Biochemist: An aspartate flanked by two lysines stands out on a helix of this bacterial RNA methyltransferase, and an antibody Fv is designed against that surface.

The target sequence is: MVTNKQLISFIKDKHGFVAQTCWIADVKRSNGVKVPIAHNRISPDSMSKPCPSDKVKLIVEALKYYNMIR

The starting design is: VH: EVQLQQSGAELVRPGASVKLSCTTSGFILNLGFIHWVKQRPEQGLEWIGRLFPKDGTTKYDPKFQGKATITVDTSSNTAYLHLSSLTSEDTAVYYCDGRNPPKNLEYWGPGTSVTVSS VL: DIVMTQSPSSLTVTTGEKVTMTCKSSQSLSDYDDDDNLLTWYQQKPGQSPKLLIYWDDERASGVPDRFTGSGSGTDFTLSISGVQAEDLAVYYCQNRYDDPYTFGAGTKLELK

This is the structural model for those sequences.
Amino acid sequence: MVTNKQLISFIKDKHGFVAQTCWIADVKRSNGVKVPIAHNRISPDSMSKPCPSDKVKLIVEALKYYNMIR
Amino acid sequence: EVQLQQSGAELVRPGASVKLSCTTSGFILNLGFIHWVKQRPEQGLEWIGRLFPKDGTTKYDPKFQGKATITVDTSSNTAYLHLSSLTSEDTAVYYCDGRNPPKNLEYWGPGTSVTVSS
Amino acid sequence: DIVMTQSPSSLTVTTGEKVTMTCKSSQSLSDYDDDDNLLTWYQQKPGQSPKLLIYWDDERASGVPDRFTGSGSGTDFTLSISGVQAEDLAVYYCQNRYDDPYTFGAGTKLELK
């Protein structure tokens, strides 16, 4: 199972920013990936915020790299 | 199994350039990251930069801008570090570090010694 | 650039002792919305390449014995070795993976009596 830590590390190395877990969750939901609430080691306080529009494609790239979406 | 092989030791004169190679087996460069790290005898480790071979994205420590260029030949699974205008401060061991994000694994080459002397 | 300060510069211990070394960053290695730190520890044995030991400040890399424990928050990080063994003779480096450039500390050299 691909973790948020793996996604965050890839996004930082590739794109130079530290993604918030709530942004990752938002992008996962928009792309039909299940988002379990209790499995995230990143703070749950961030879950209510949508991903900024300029970050969406960059996070989608990470999901594609890990074969979580097409 | 993953192996990184690095080119042999270099003895070069000041002002010359050198191109170091890092050939990977069992690690598909186009699916990972390559980092280069410098280690001087009296000093610790210095991060030079990284390359994402799939699209050619690079990032360098500003201290190495103009000194170092990281390139890749994906058909041969080989990454390169080009060092220009060599001085005695470039005398070091240079490591390639291959990262496999899906497995959270890093694979280090054995290092290439570069000696710059007049 | 993020400055990574390691202490002590060297340690001399006997086998079986517990050792602790520290790494301090000049700024936080985490986003305040996320509590995880992008801090990596490496082990470099004499004559060898560095080896990944700990990532995300407390996660052991594959094959790393459980006597190695990483911890910390924000700017203050520790690496502990419970029951030091002869093969642990090495220099230990921390590295910032939070922001470019990915700077290293100067290292802590572990020596055995």

Structural biologist: That is target D13, between K12 and K14, numbering sequentially along each chain, antibody included. All the structures and binding effects here are computed, not measured.

Biochemist: What are heavy-chain D55N and light-chain D34G likely to do to binding?

Structural biologist: Likely diminish it greatly. Heavy-chain D55 in CDR-H2 forms a salt bridge with target K14, despite lying near target E61, while light-chain D34 has no stable contact. The variant cannot be placed reliably. Losing the bridge may explain that, but neither substitution is tested alone.

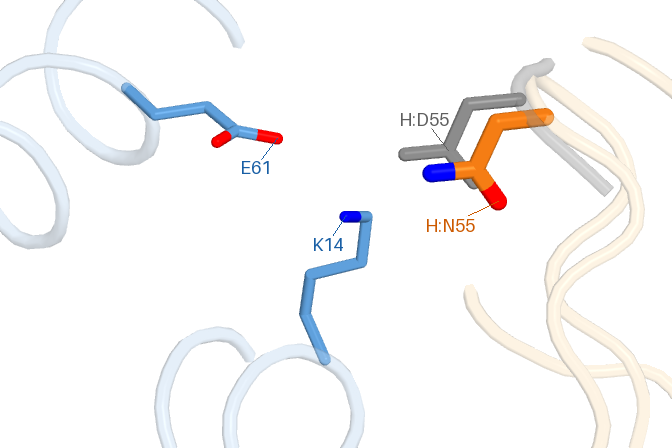
Heavy-chain D55N is laid onto the earlier pose, with the old side chain gray, the new one orange and target K14 and E61 blue. In every panel, a dashed line is a polar contact in that particular model; the description keeps to bonds found in a majority of the models.

Biochemist: What's the predicted effect of light-chain E59W?

Structural biologist: Negative, strongly. This CDR-L2 glutamate pairs with target K5, and with tryptophan no dependable complex emerges. Both charge and size change; the bulky ring may simply not fit.

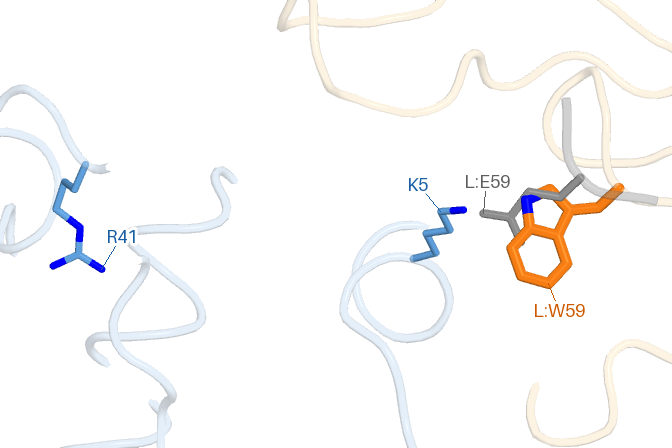
Light-chain E59W is shown with target K5 and R41.

Biochemist: Is the expected effect of light-chain Y102F on affinity positive, negative, or null?

Structural biologist: Very negative. The CDR-L3 tyrosine rests against target K12 and hydrogen-bonds to D13. Phenylalanine lacks only the hydroxyl, yet the pose becomes uncertain, suggesting that this bond anchors the interface.

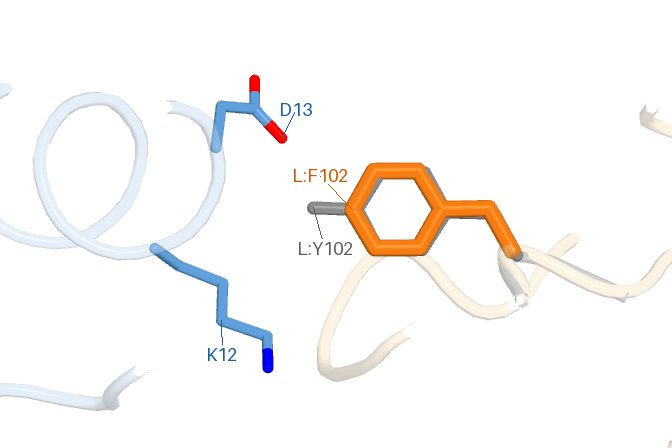
Light-chain Y102F is overlaid on the earlier pose beside target K12 and D13.

Biochemist: Does the variant with light-chain D31Y and Y98L bind more tightly than the working design?

Structural biologist: No, about as tightly, by prediction. In CDR-L1, Y31 keeps the contact with target V18 and adds I8. In CDR-L3, L98 retains the backbone bond to target K12 but leaves V18. Heavy-chain backbone bonds to target Y65 and Y66 also go, so gains and losses may cancel. We keep the starting design.

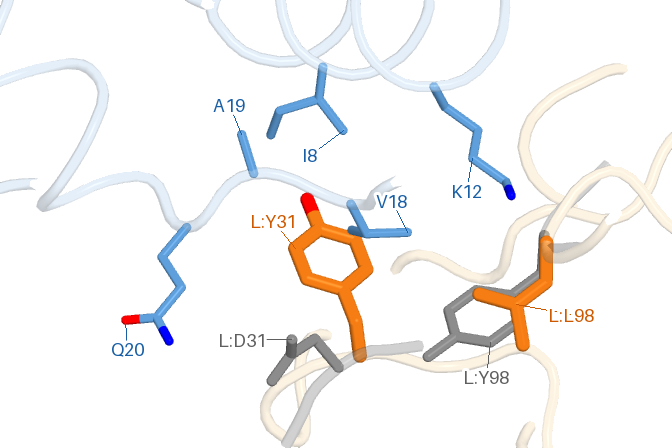
Light-chain D31Y and Y98L appear with target I8, K12 and V18.

Biochemist: Should heavy-chain T57L and P101H go into the affinity-maturation round?

Structural biologist: Yes; they are predicted to boost binding, and both enter the working design. In CDR-H2, leucine lies against target K14, which threonine only grazes. In CDR-H3, histidine trades proline's backbone bond to target Y66 for one to Q6 and packs against both Y65 and Y66, while heavy-chain P102 leaves those rings. Either substitution could be responsible.

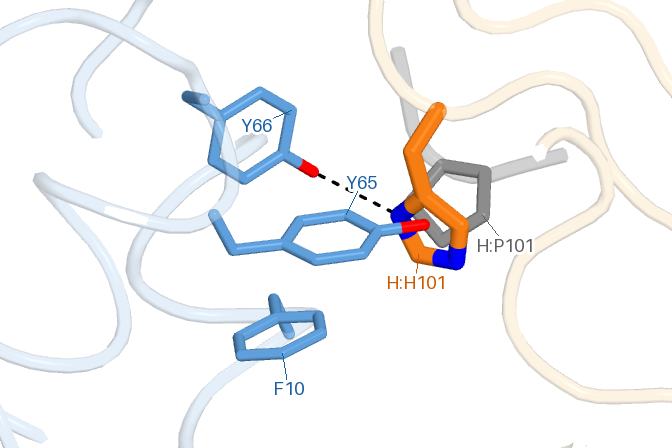
Heavy-chain P101H is shown with target F10, Y65 and Y66.

Biochemist: Hypothetically, would light-chain D31K, Y32W, D36A and Y102F make binding worse or better?

Structural biologist: Far worse, in the model. K31 still touches target V18, and W32 spreads from target Q20 onto V18 and W23. But A36 cannot keep the salt bridge to target K5, and F102 loses the hydrogen bond to target D13. Extra packing apparently fails to replace those polar links.

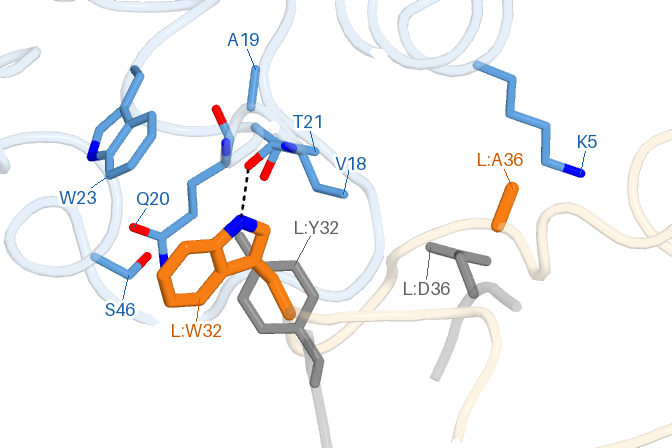
Light-chain Y32W and D36A appear with target K5, V18, Q20 and W23.

Biochemist: What's heavy-chain P102R likely to do to binding?

Structural biologist: Likely enhance it, so it joins the working design. The proline has no lasting contact now, whereas arginine packs against target Y65 and Y66 and hydrogen-bonds to the Y65 backbone. Neighboring heavy-chain H101 also gains a bond to target D13. A long side chain with a polar tip seems well suited to these rings.

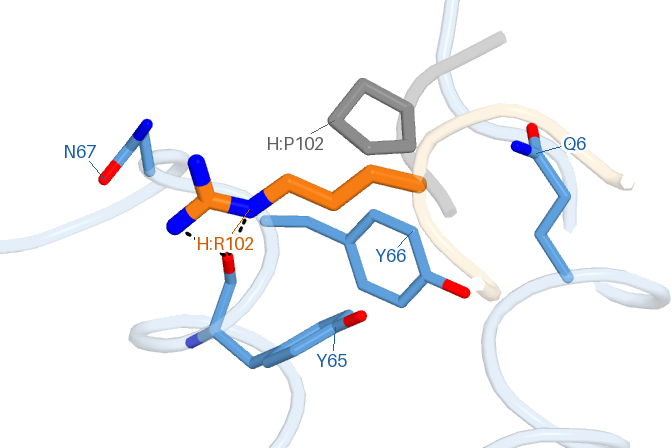
Heavy-chain P102R is shown with target Q6, Y65 and Y66.

Biochemist: How do heavy-chain R102Q and light-chain L38I, Y98W and Y102L affect modelled binding?

Structural biologist: Negatively. Heavy-chain Q102 preserves arginine's contacts, and light-chain I38 and W98 still meet target V18. However, light-chain L102 cannot hydrogen-bond to target D13, and target K12 loses its bonds to light-chain positions 98 and 99. I suspect the missing tyrosine, given Y102F.

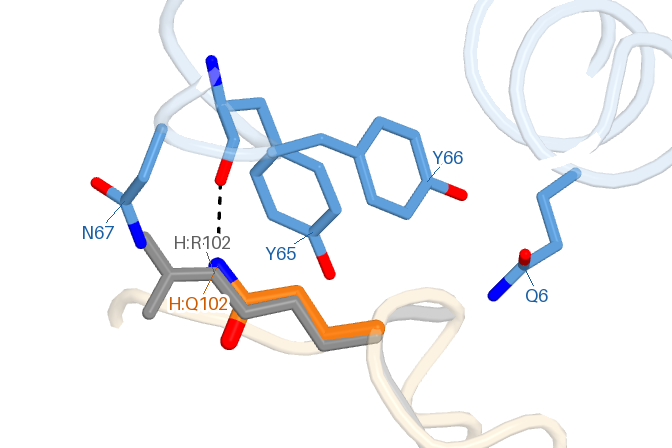
Heavy-chain R102Q appears with target Q6, Y65 and Y66.

Biochemist: Is the predicted effect of heavy-chain L57F, R99S, N100G and R102H positive, negative, or null?

Structural biologist: Roughly null, so the working design stands. F57 covers target K14 as leucine does, and positions 99 and 100 give up only glancing contacts. H102 loses arginine's hold on target Y65, but heavy-chain G32, F52 and H101 make new contacts with that tyrosine, perhaps compensating.

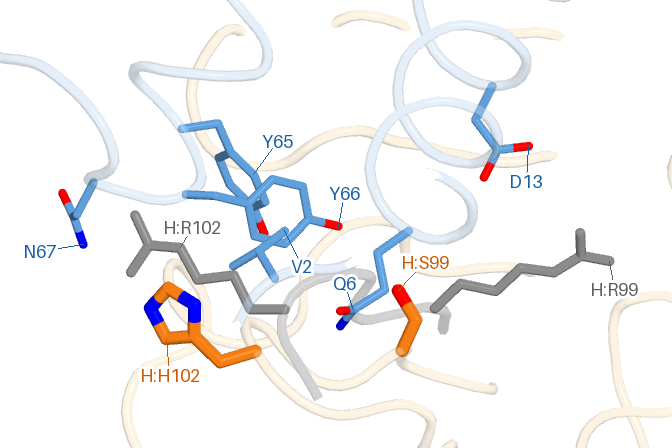
Heavy-chain R102H and R99S are shown with target Q6, D13, Y65 and Y66.

Biochemist: With heavy-chain N104L and light-chain R97S, is binding tighter than in the working design?

Structural biologist: No, it is predicted to be much weaker. Heavy-chain L104 in CDR-H3 meets target Q6 as asparagine does, and light-chain S97 in CDR-L3 loses only a faint touch on target K12. Some contacts with target Y65 and I8 disappear elsewhere, but that hardly explains so large a drop.

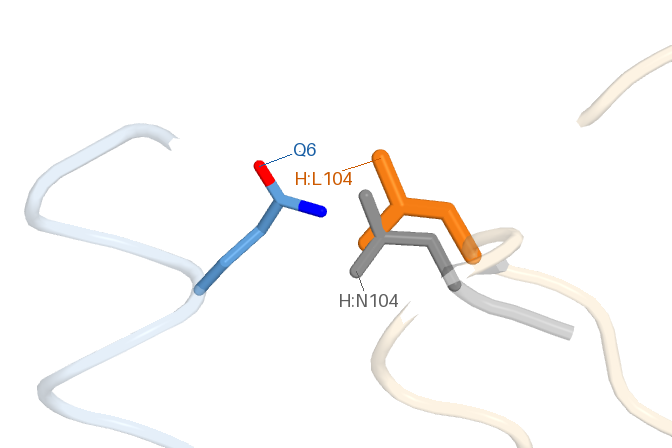
Heavy-chain N104L appears beside target Q6.

Biochemist: Should heavy-chain F33K, R50G, L57V and R99K go into maturation?

Structural biologist: No; they seem to undermine predicted binding. In CDR-H1, K33 gains a salt bridge to target D13 but abandons phenylalanine's packing on F10 and K14. In CDR-H2, G50 loses arginine's bond to the target D13 backbone. V57 still meets target K14, and K99 has no stable partner. The pose shifts, and one new ion pair apparently cannot cover the losses.

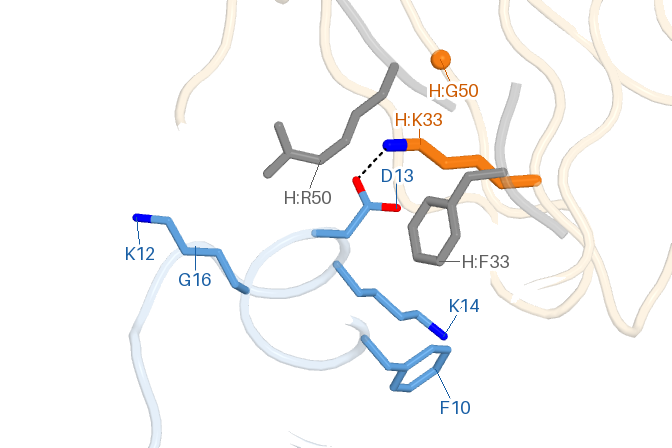
Heavy-chain F33K and R50G are shown with target F10, D13 and K14.

Biochemist: Hypothetically, would heavy-chain D55Y with light-chain Y98L be worse or better?

Structural biologist: Much worse, as computed, with no trustworthy pose. The original residues bond to target K14 and K12, respectively. Light-chain Y98L is tolerated in an earlier candidate, so suspicion falls on again removing the heavy-chain D55 charge.

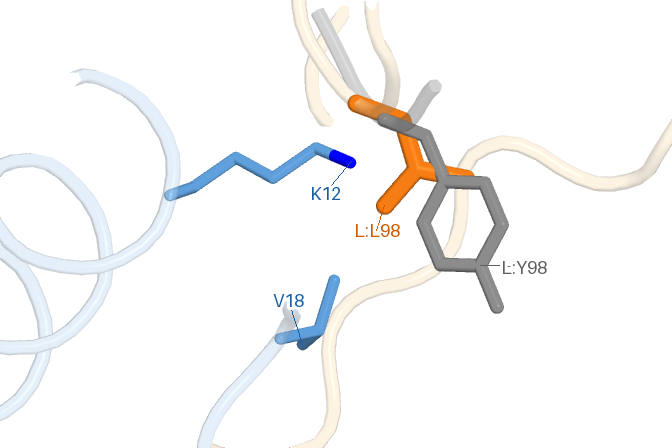
Light-chain Y98L appears with target K12 and V18.

Biochemist: What's light-chain L38F likely to do?

Structural biologist: Likely diminish binding. This CDR-L1 leucine sits against target V18. Phenylalanine reaches target K12 too, but light-chain W56 loses its packing on target I8 and its hydrogen bond to S9. The larger ring probably crowds that tryptophan.

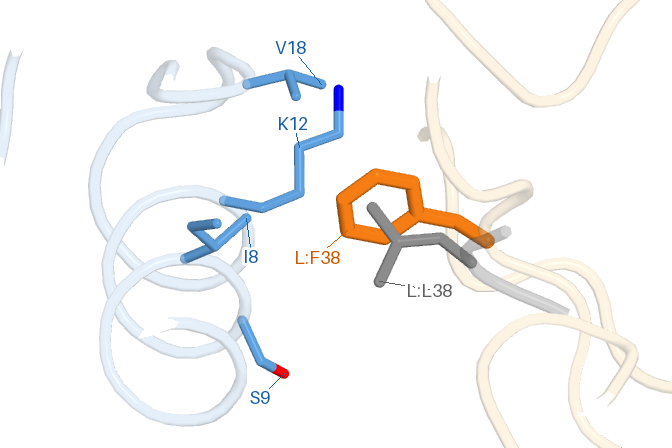
Light-chain L38F is shown with target I8, S9, K12 and V18.

Biochemist: What's the predicted effect of heavy-chain N100D, K103L and N104E with light-chain Y98R?

Structural biologist: Positive, and the working design takes all four. In CDR-H3, D100 still skims target Y65, L103 remains without a steady partner, and E104 still meets target Q6. Light-chain R98 keeps target V18 but drops the backbone bond to K12, which also loses its salt bridge with light-chain D99. The contacts don't explain the gain.

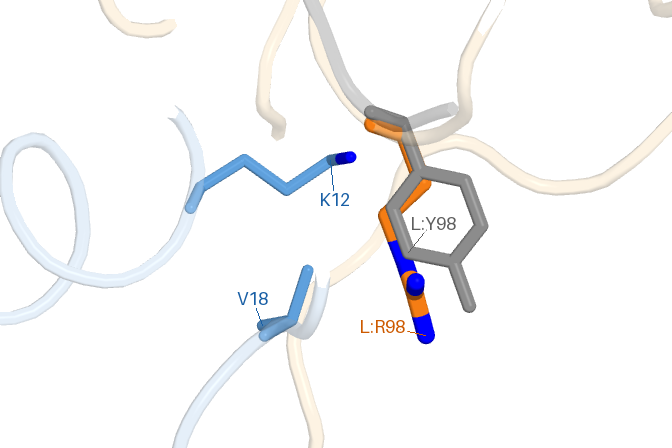
Light-chain Y98R appears with target K12 and V18.

Biochemist: Are heavy-chain F33L and F52M with light-chain D33G and W56Y expected to be positive, negative, or null for affinity?

Structural biologist: Strongly negative, with no credible pose. Both phenylalanines cover target F10 and K14, light-chain D33 hydrogen-bonds to target T21, and light-chain W56 engages target K5, I8 and S9. Shrinking three aromatics probably costs too much packing, though I can't apportion the blame.

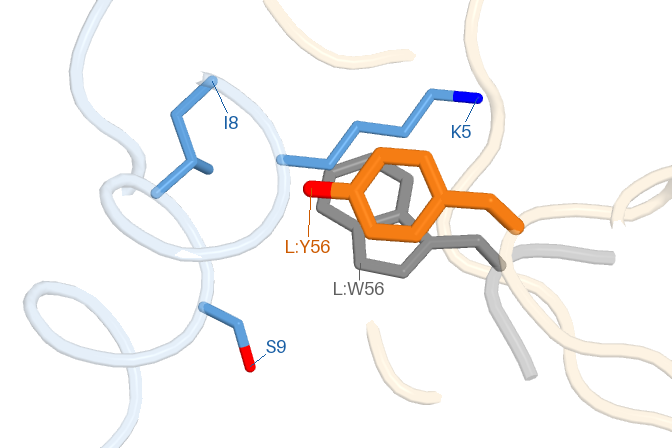
Light-chain W56Y is shown with target K5, I8 and S9.

Biochemist: Does heavy-chain F52L bind more tightly than the working design?

Structural biologist: No, less tightly, the model says. Leucine at this CDR-H2 position keeps target K14 but no longer reaches F10, and heavy-chain H101 loses its backbone bond to target Q6. Spanning F10 and K14 seems to need the ring.

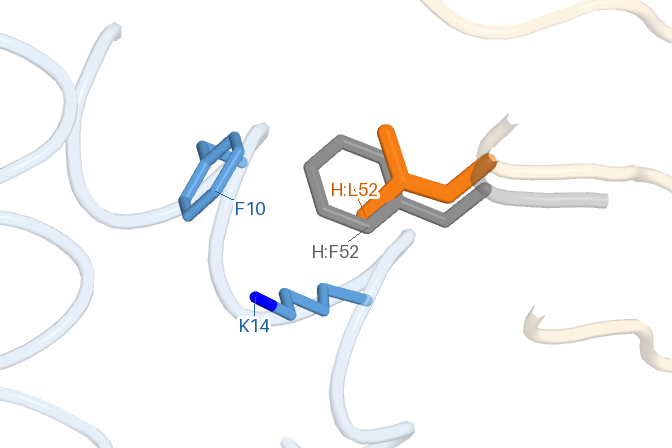
Heavy-chain F52L appears with target F10 and K14.

Biochemist: Should light-chain E59T go into maturation?

Structural biologist: Optional; predicted binding is about unchanged, and we keep glutamate. Threonine gives up the salt bridge and only brushes target K5. That bridge looks dispensable here, perhaps because light-chain D36 also pairs with this lysine, which points to bulk as the trouble with E59W.

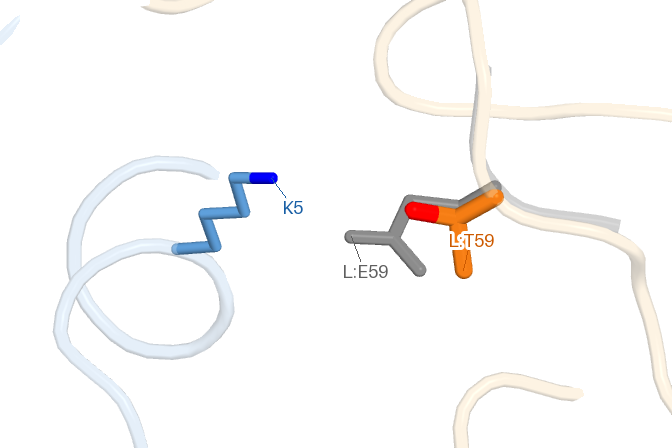
Light-chain E59T is shown beside target K5.

Biochemist: Hypothetically, would heavy-chain L31W and R50Y with light-chain W56K and D58Y make binding worse or better?

Structural biologist: Far worse, by prediction, and the complex no longer settles convincingly. Heavy-chain L31 holds target Y65, and heavy-chain R50 bonds to the target backbone at K12 and D13. Light-chain W56 covers target K5 and I8, while light-chain D58 scarcely meets K5. Lysine at 56 may repel target K5, but no single cause is isolated.

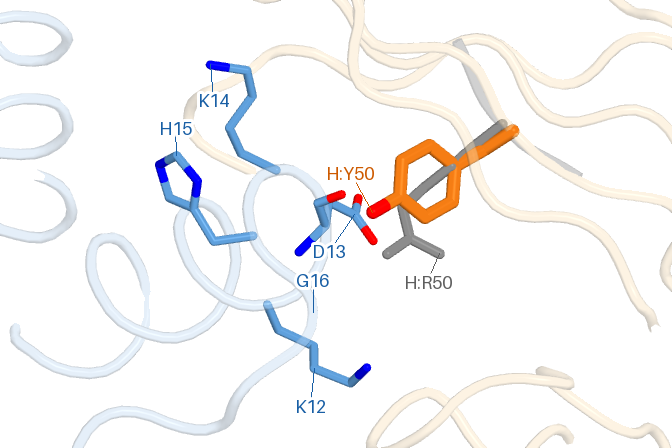
Heavy-chain R50Y is overlaid on the earlier pose near target K12, D13 and K14.

Biochemist: Which design comes out best overall?

Structural biologist: The one carrying heavy-chain T57L, N100D, P101H, P102R, K103L and N104E with light-chain Y98R. It is predicted to bind far better than the start, with a confidently modelled interface.

Its sequence is: VH: EVQLQQSGAELVRPGASVKLSCTTSGFILNLGFIHWVKQRPEQGLEWIGRLFPKDGLTKYDPKFQGKATITVDTSSNTAYLHLSSLTSEDTAVYYCDGRDHRLELEYWGPGTSVTVSS VL: DIVMTQSPSSLTVTTGEKVTMTCKSSQSLSDYDDDDNLLTWYQQKPGQSPKLLIYWDDERASGVPDRFTGSGSGTDFTLSISGVQAEDLAVYYCQNRRDDPYTFGAGTKLELK

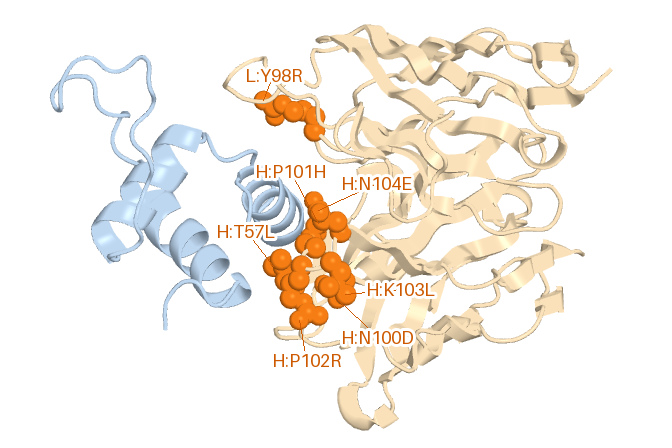
The whole final complex shows the target in pale blue and the binder in pale orange, with side chains that differ from the start as orange spheres.

Biochemist: So what does this target want from a binder?

Structural biologist: The predictions favor surrounding target D13 with hydrogen-bond donors, notably the light-chain Y102 hydroxyl, joined in the final model by heavy-chain H35 and H101 and light-chain R97. Heavy-chain R50 holds the backbone there. Carboxylates meet the target's lysines: heavy-chain D55 at K14, light-chain D100 at K12 and light-chain D36 at K5.

They also favor aromatics at heavy-chain 33 and 52 over target F10 and K14, light-chain W56 against target I8 and S9, and a long polar side chain at heavy-chain 102 along target Y65 and Y66. Heavy-chain 57 and light-chain 98 look more forgiving. They argue against removing the light-chain Y102 hydroxyl, shrinking heavy-chain F52, putting large rings at light-chain 38 or 59 and, less certainly, neutralizing heavy-chain D55.